# A minibinder against a bacterial GIY-YIG domain-containing protein

The starting design is a 71-residue minibinder with three helices, set against a bacterial GIY-YIG domain-containing protein. The target sequence may be just one domain of that protein.

Target: MYYTYILKSVNYSKTYTGITNNLTRRLNQHNNGYQFYTRKYKPWVMIHSEILGNRIEARKREKYFKSCAGRKWIKKSFFPN

Starting design: QNKIIRMPASIKKLALKLIKARGDKKAFKKAYREYASAMIKFLKENGVSVDYTKDEFEEAAERQYEIIKSQ

Predicted structure:
């Protein structure tokens, strides 16, 4: 079982999109500074997640969220004016 | 027919409430408990194994707040 997830930095205007087979472990890794890109903006809170049947489907959702259309959807869905 | 199980909007609202509480330790810890409880229930209902105690949540909330305050 795979997940596509979106994190929001608590203190900064930053989001992060990824996939994993273990949501809680991955969030702990980001918040412990294990990942270079995300350590500067810790702590993170998960604002969205999707449960997918396999990694291929999760990757498709990840690609969408990282696209221009996906970033617009994130802004509209979670950070409306 | 939808193969995607999405985190419900109620949990999104709790996550945003938690972010907004970052300036007040007591409010942050309360919002953290509410968010974490709802997220764990959602994950368990969908077959995800989660094994955390209330004390572990309180320690995590405290640790996260100290990081926020230091920035």
């Amino acid at each position: 079982m795979y997940y596509t997830y979106i994190l929001k930095s608590v203190n900064y205007s930053k989001t992060y999109t990824g996939i994993t087979n273990n949501l809680t472990r991955r969030l702990n890794q980001h918040n412990n500074g294990y990942q270079f890109y995300t350590r500067k903006y810790k702590p993170w809170v998960m604002i969205h997640s999707e449960i997918l049947g396999n990694r291929i489907e999760a990757r498709k959702r990840e690609k969408y969220f990282k696209s221009c259309a996906g970033r617009k959807w994130i802004k509209k869905s979670f950070f409306p004016n | 027919q939808n193969k995607i199980i999405r985190m419900p909007a109620s949990i999104k609202k709790l996550a945003l409430k938690l972010i907004k509480a970052r300036g007040d330790k007591k409010a942050f810890k309360k919002a953290y408990r509410e968010y974490a409880s709802a997220m764990i229930k959602f994950l368990k209902e969908n077959g995800v194994s989660v094994d955390y105690t209330k004390d572990e949540f309180e320690e995590a909330a405290e640790r996260q707040y100290e990081i926020i305050k230091s920035q």

All structures and binding outcomes here are computed predictions, not experimental measurements.

The binder's N-terminal loop runs along a target strand, with I5 and M7 making backbone hydrogen bonds to target I51 and S49. Helices 1 and 2 cover target V45, I47 and I51, while helix 3 and the tail reach the target loops around N11 and P43. Each step applies one or more swaps to the incumbent, the best binder so far.

## Step 1: positions 4, 16 and 67

The swaps are I to L at position 4, L to V at position 16 and I to Y at position 67. Binder I4 rests against target E50, L52 and R61, L16 grazes target F78, and I67 meets target K42 and P43.

The result is a large predicted loss, and the starting design stays. The variant cannot be placed on the target with confidence, so contacts do not reveal which swap is responsible.

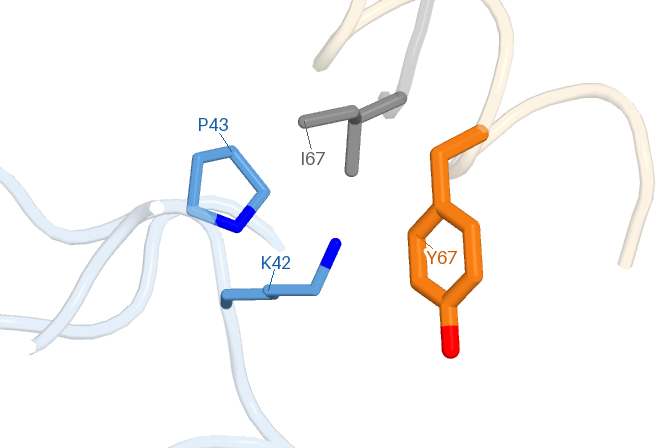
I to Y at position 67 beside target K42 and P43, with the old side chain gray, the new one orange and target residues blue. Each close-up shows one of several predicted models, with close polar atoms joined by dashes; the discussion ignores those that don't recur across predictions.

## Step 2: position 68

Helix 3 takes I to Q at position 68. The isoleucine contacts target V10 and P43, and its backbone hydrogen-bonds to target N11.

This variant is predicted to bind more weakly and is dropped. Glutamine keeps N11 and P43 but loses V10, and binder Q71 loses its hydrogen bonds to the target. A polar amide probably suits this nonpolar patch less well.

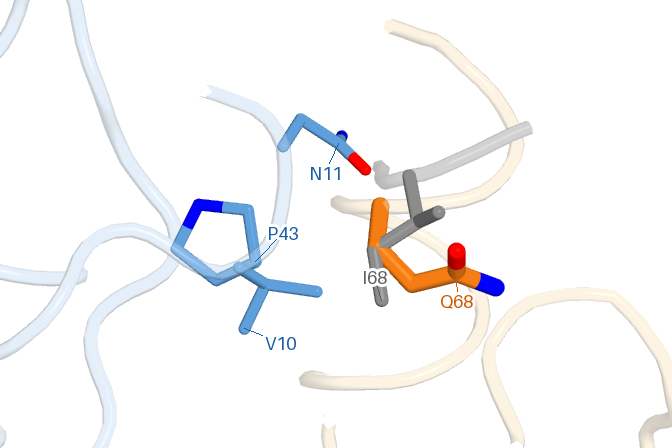
I to Q at position 68, with target V10, N11 and P43.

## Step 3: position 4

The swap is I to R at position 4, where the loop isoleucine lies against target E50, L52 and R61.

It is predicted to be deleterious, so isoleucine stays. Arginine keeps the same neighbors and forms a salt bridge with E50, but brings its positive charge close to R61. That repulsion may outweigh the new pairing.

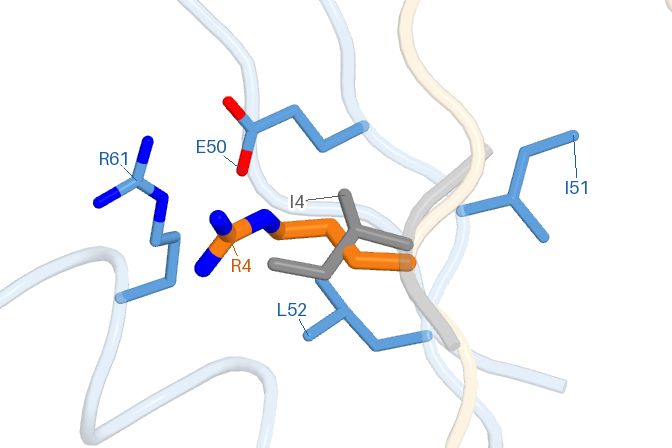
I to R at position 4, with target E50, I51, L52 and R61.

## Step 4: position 68

Here the swap is I to L at position 68, replacing the side chain that sits against target V10 and P43.

Leucine is predicted to diminish binding and is not kept. It touches target V10, N11 and P43, but the backbone hydrogen bond to N11 disappears, as does the bond from binder K12 to target S77. Since both leucine and glutamine fall short, isoleucine's shape seems to matter along with its hydrophobicity.

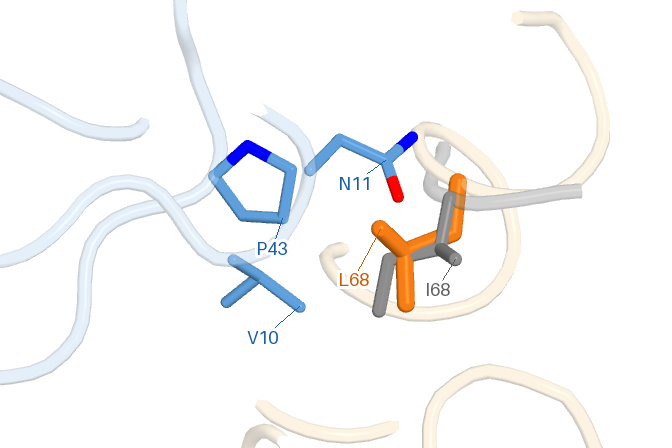
I to L at position 68, with target V10, N11 and P43.

## Step 5: position 12

Helix 1 takes K to S at position 12. The lysine hydrogen-bonds to the backbone of target S77 and leans on target F78.

The variant is predicted to bind much more tightly and becomes the incumbent. Serine still touches F78, but now bonds to the backbone of target I47. A short side chain plausibly lets the helix settle against the strand, with less flexibility to give up than lysine.

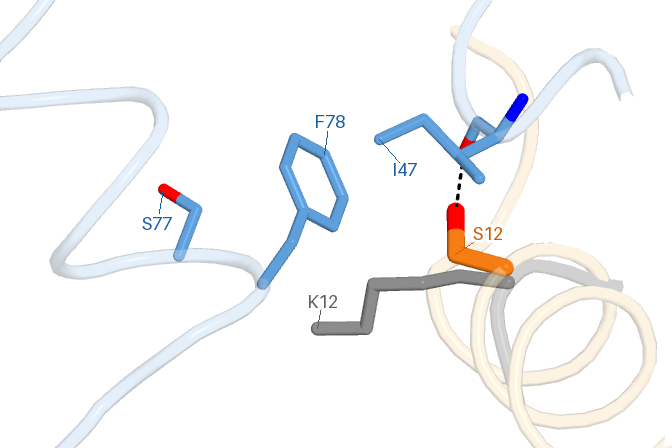
K to S at position 12, with target I47, S77 and F78.

## Step 6: position 15

The swap is A to F at position 15, in helix 1, where alanine's methyl group meets target I47.

A large predicted loss follows, and alanine stays. No reliable bound arrangement emerges for the variant. The likely cause is a lack of room for a ring between helix and target.

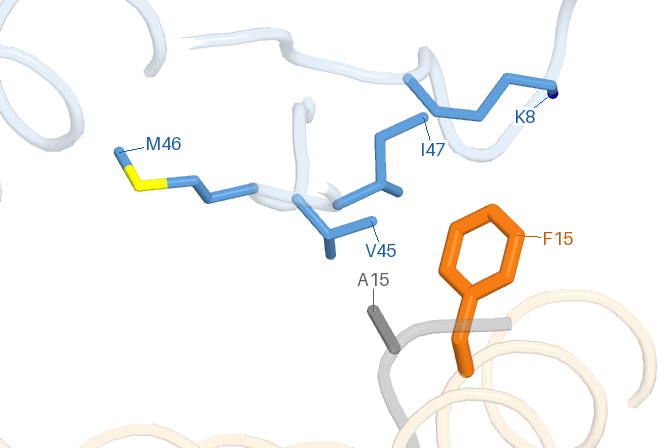
A to F at position 15, with target K8, V45, M46 and I47.

## Step 7: positions 6, 53 and 67

This step combines R to K at position 6, T to S at position 53 and I to E at position 67. Binder R6 forms a salt bridge with target E50, loop residue T53 has no lasting target contact, and I67 touches target K42 and P43.

The set is predicted to be neutral, and the incumbent stands. Binder K6 touches E50 without the salt bridge and lies near the like charge of target R61, while S53 stays uninvolved. Binder E67 gains a salt bridge with K42, so the changes may offset each other.

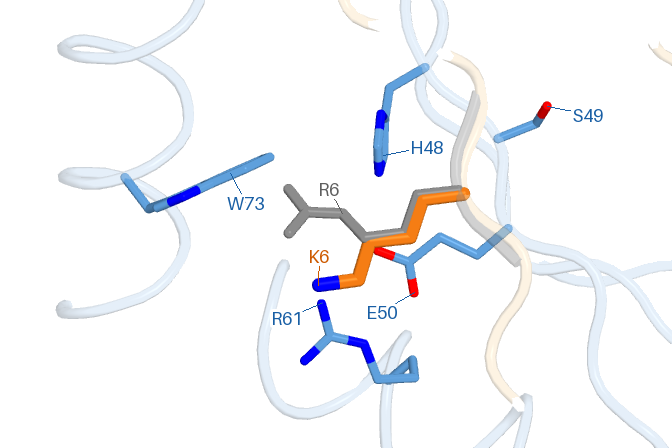
R to K at position 6, with target H48, S49, E50, R61 and W73.

## Step 8: position 48

The loop after helix 2 takes V to A at position 48. The valine rests on target Y3.

This is a predicted gain and is carried forward. Alanine still touches Y3, while the backbone of binder D51 gains a hydrogen bond to target T24 and binder Q71 meets target Y12. Less bulk may allow the loop to sit closer.

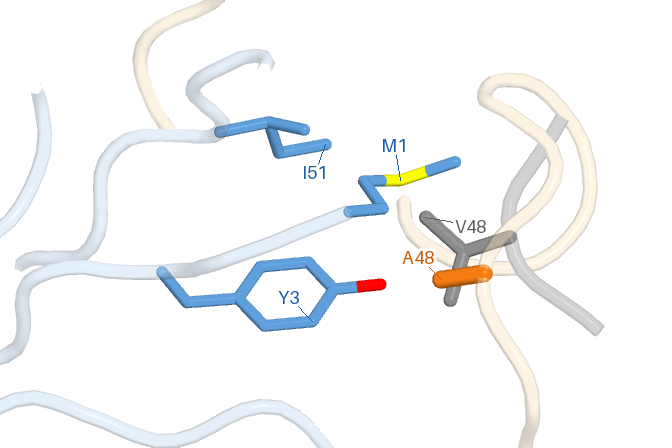
V to A at position 48, with target M1, Y3 and I51.

## Step 9: positions 6, 39 and 67

The swaps are R to K at position 6, M to F at position 39 and I to E at position 67. Binder R6 pairs with target E50, M39 in helix 2 only brushes target M46, and I67 contacts target P43.

Together they are predicted to boost binding, and all three enter the incumbent. Binder F39 nestles against target L23 and M46, K6 gives up the E50 salt bridge, and E67 makes one with target K42. Binder R22 also gains a hydrogen bond to target N11. The same swaps at 6 and 67 belong to the neutral set in step 7, which suggests that fuller nonpolar packing by F39 helps, though no variant isolates it.

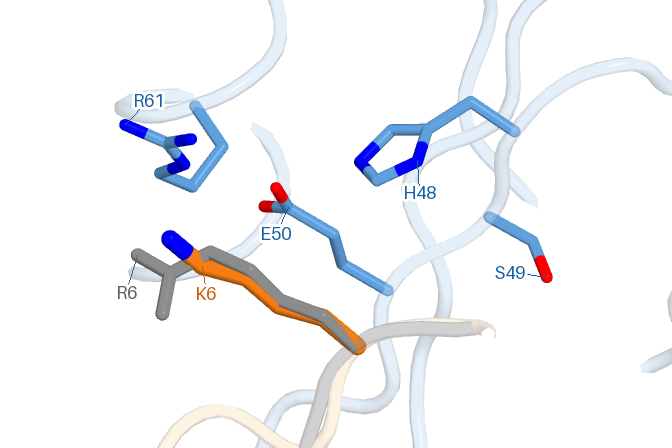
R to K at position 6, with target H48, S49, E50 and R61.

## Step 10: positions 47, 68 and 71

This step combines G to L at position 47, I to T at position 68 and Q to L at position 71. Binder G47 skims target M1, and I68 contacts target V10 and P43. Binder Q71 lies against target Y12 and hydrogen-bonds to target N11 and the K42 backbone.

The variant is predicted to bind much more weakly and is discarded. Binder L47 remains marginal, T68 loses V10, and L71 has no stable contact. Binder R22 and E67 lose interactions too. Leucine's side chain cannot replace glutamine's hydrogen bonds, so the C-terminal end probably loosens, although the swaps' effects cannot be separated.

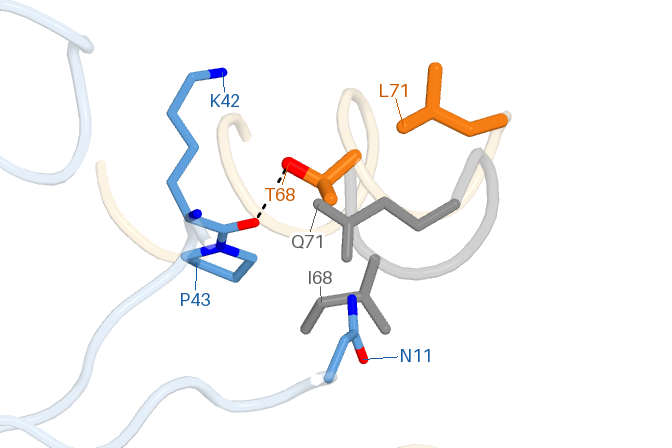
I to T at position 68 and Q to L at position 71, with the old binder laid onto the new pose beside target N11, K42 and P43.

## Step 11: position 48

The swap is A to F at position 48, where alanine touches target Y3.

It is predicted to be strongly deleterious, so alanine remains. The ring reaches target M1, Y3 and I51, but binder F42 loses I51 and binder I4 loses target R61. Bulk here appears to displace existing packing, consistent with alanine also outdoing valine.

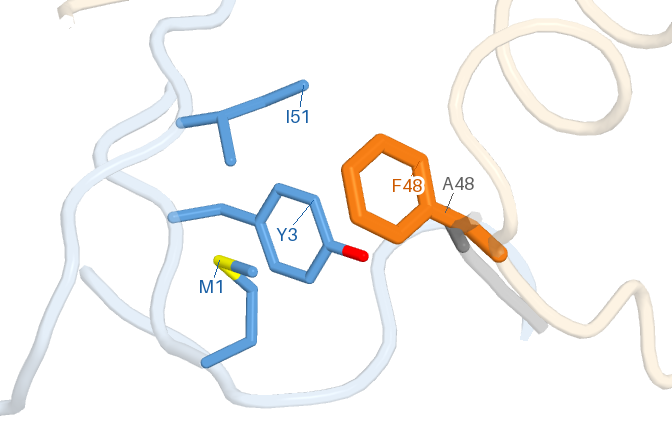
A to F at position 48, with target M1, Y3 and I51.

## Step 12: position 12

Helix 1 takes S to N at position 12. The serine bonds to the backbone of target I47 and contacts target F78.

The outcome is a predicted loss, and serine stays. Asparagine preserves those interactions, but binder M7 loses I47 and binder L16 loses F78. As with lysine, the larger side chain may keep the helix from seating closely.

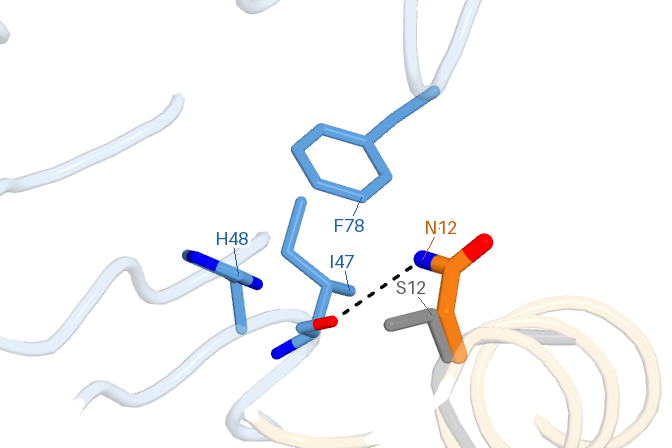
S to N at position 12, with target I47, H48 and F78.

## Step 13: position 51

The swap is D to E at position 51. This loop aspartate hydrogen-bonds to target N22 and, through its backbone, to target T24.

Predicted binding is essentially unchanged, and the swap is not adopted. Glutamate retains those bonds and adds a salt bridge with target R25. The costs of ordering and desolvating a longer charged side chain may cancel the benefit.

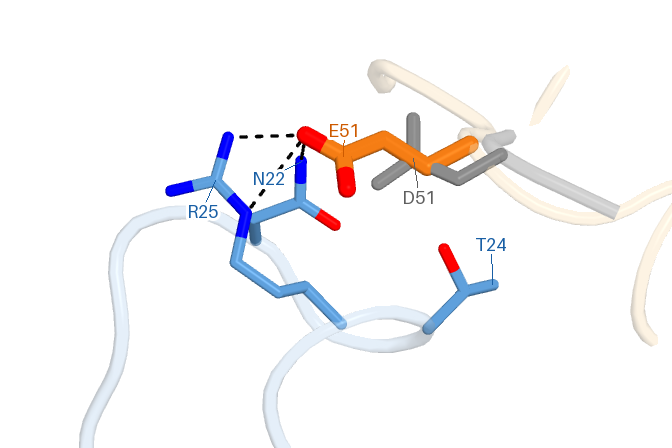
D to E at position 51, with target N22, T24 and R25.

## Step 14: position 15

Here the swap is A to Y at position 15, replacing the alanine that faces target I47.

Tyrosine is predicted to diminish binding greatly and is rejected. It contacts target K8, I47, F78 and F79 and bonds to the F78 backbone. However, binder L16, I19 and E67 lose target F78, V45 and P43, respectively. Together with step 6, this suggests that a ring wedges helix 1 out of place.

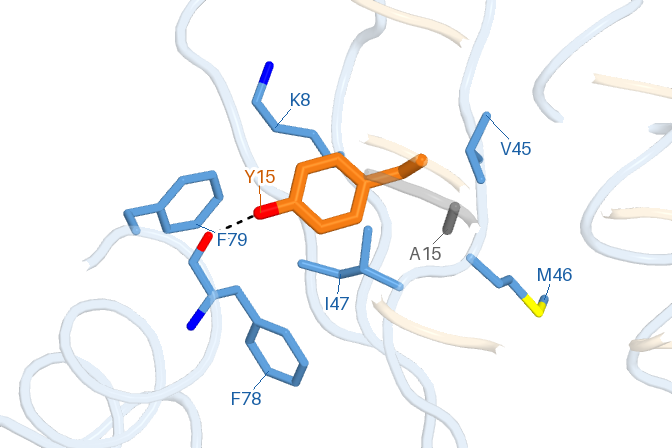
A to Y at position 15, with target K8, V45, M46, I47, F78 and F79.

## Step 15: positions 6, 12 and 67

The swaps are K to R at position 6, S to K at position 12 and E to Q at position 67. Binder K6 touches target E50, S12 bonds to the target I47 backbone, and E67 pairs with target K42.

The combination gives a large predicted loss, leaving the incumbent in place. Binder R6 regains the E50 salt bridge, but K12 lacks the I47 bond and Q67 only grazes the target. Step 5 makes lysine at 12 a likely contributor, though the lost K42 pairing may matter too.

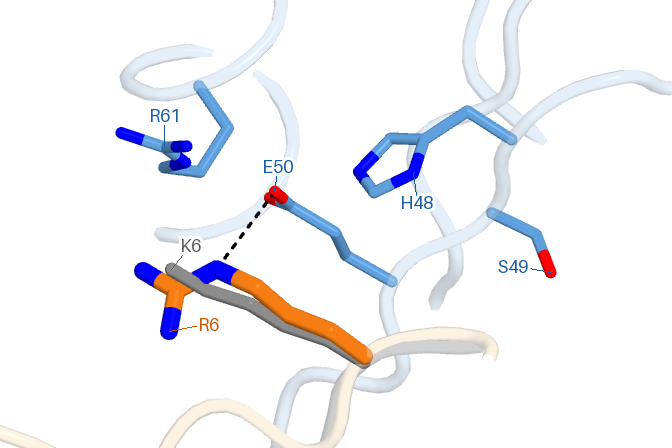
K to R at position 6, with target H48, S49, E50 and R61.

## Step 16: position 45

Helix 2 takes E to K at position 45. The glutamate has no persistent contact with the target.

The charge reversal is predicted to be neutral and is not kept. Lysine finds no partner either, which probably explains the indifference.

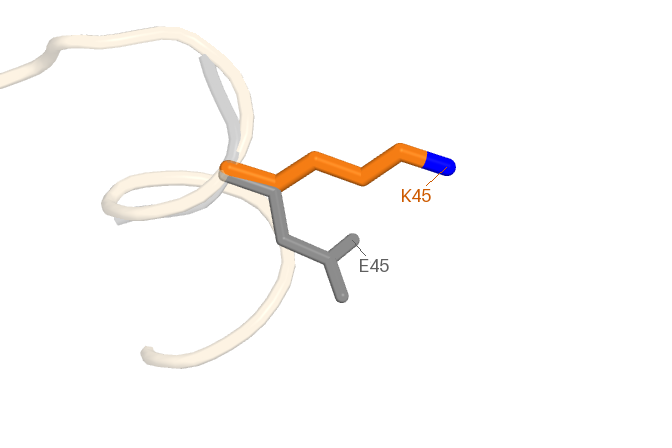
E to K at position 45, with no target residue near enough to draw.

## Step 17: position 35

The swap is Y to Q at position 35, in helix 2. The tyrosine lies against target V45 and hydrogen-bonds to the backbone of target M46.

The variant is predicted to bind about as tightly, and tyrosine stays. Glutamine loses the bond and scarcely reaches V45, while binder A15 picks up contact with that residue. The contacts do not fully explain this tolerance.

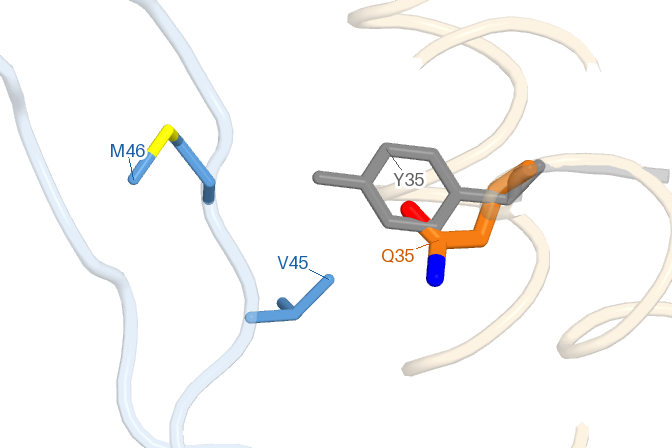
Y to Q at position 35, with target V45 and M46.

## The final design

The best design is the incumbent from step 9, predicted to bind much more tightly than the start. Its new residues are K6, S12, F39, A48 and E67.

Final sequence: QNKIIKMPASISKLALKLIKARGDKKAFKKAYREYASAFIKFLKENGASVDYTKDEFEEAAERQYEEIKSQ

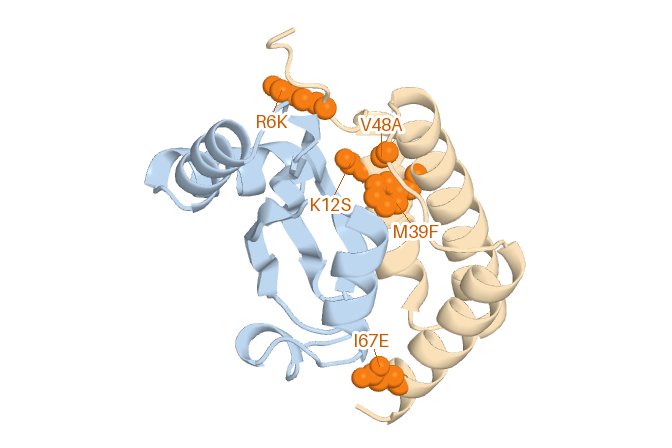
The whole final complex, with the target pale blue, the binder pale orange and side chains that differ from the start as orange spheres.

## What this target wants

The predictions favor a binder that pairs its backbone with target S49 and I51 through positions 7 and 5, and covers the nearby nonpolar surface with L18, I19, F39 and F42. Isoleucine is preferred to arginine at binder position 4, beside target R61.

Small side chains are favored at three binder positions: serine at 12 to bond with the target I47 backbone, alanine at 15 against I47, and alanine at 48 against target Y3. At the C-terminal end, the predictions favor isoleucine at 68 against target V10 and P43. The best design also has E67 paired with target K42 and Q71 hydrogen-bonded to target N11, though these positions, like 6 and 39, are tested only in combination. Binder positions 35, 45 and 51 tolerate the swaps tried.

The predictions argue against aromatic rings at 15 or 48, longer side chains at 12, and replacing I68. Extra contacts at one residue are a poor trade when they unseat its neighbors, and a new salt bridge alone does not ensure a predicted gain.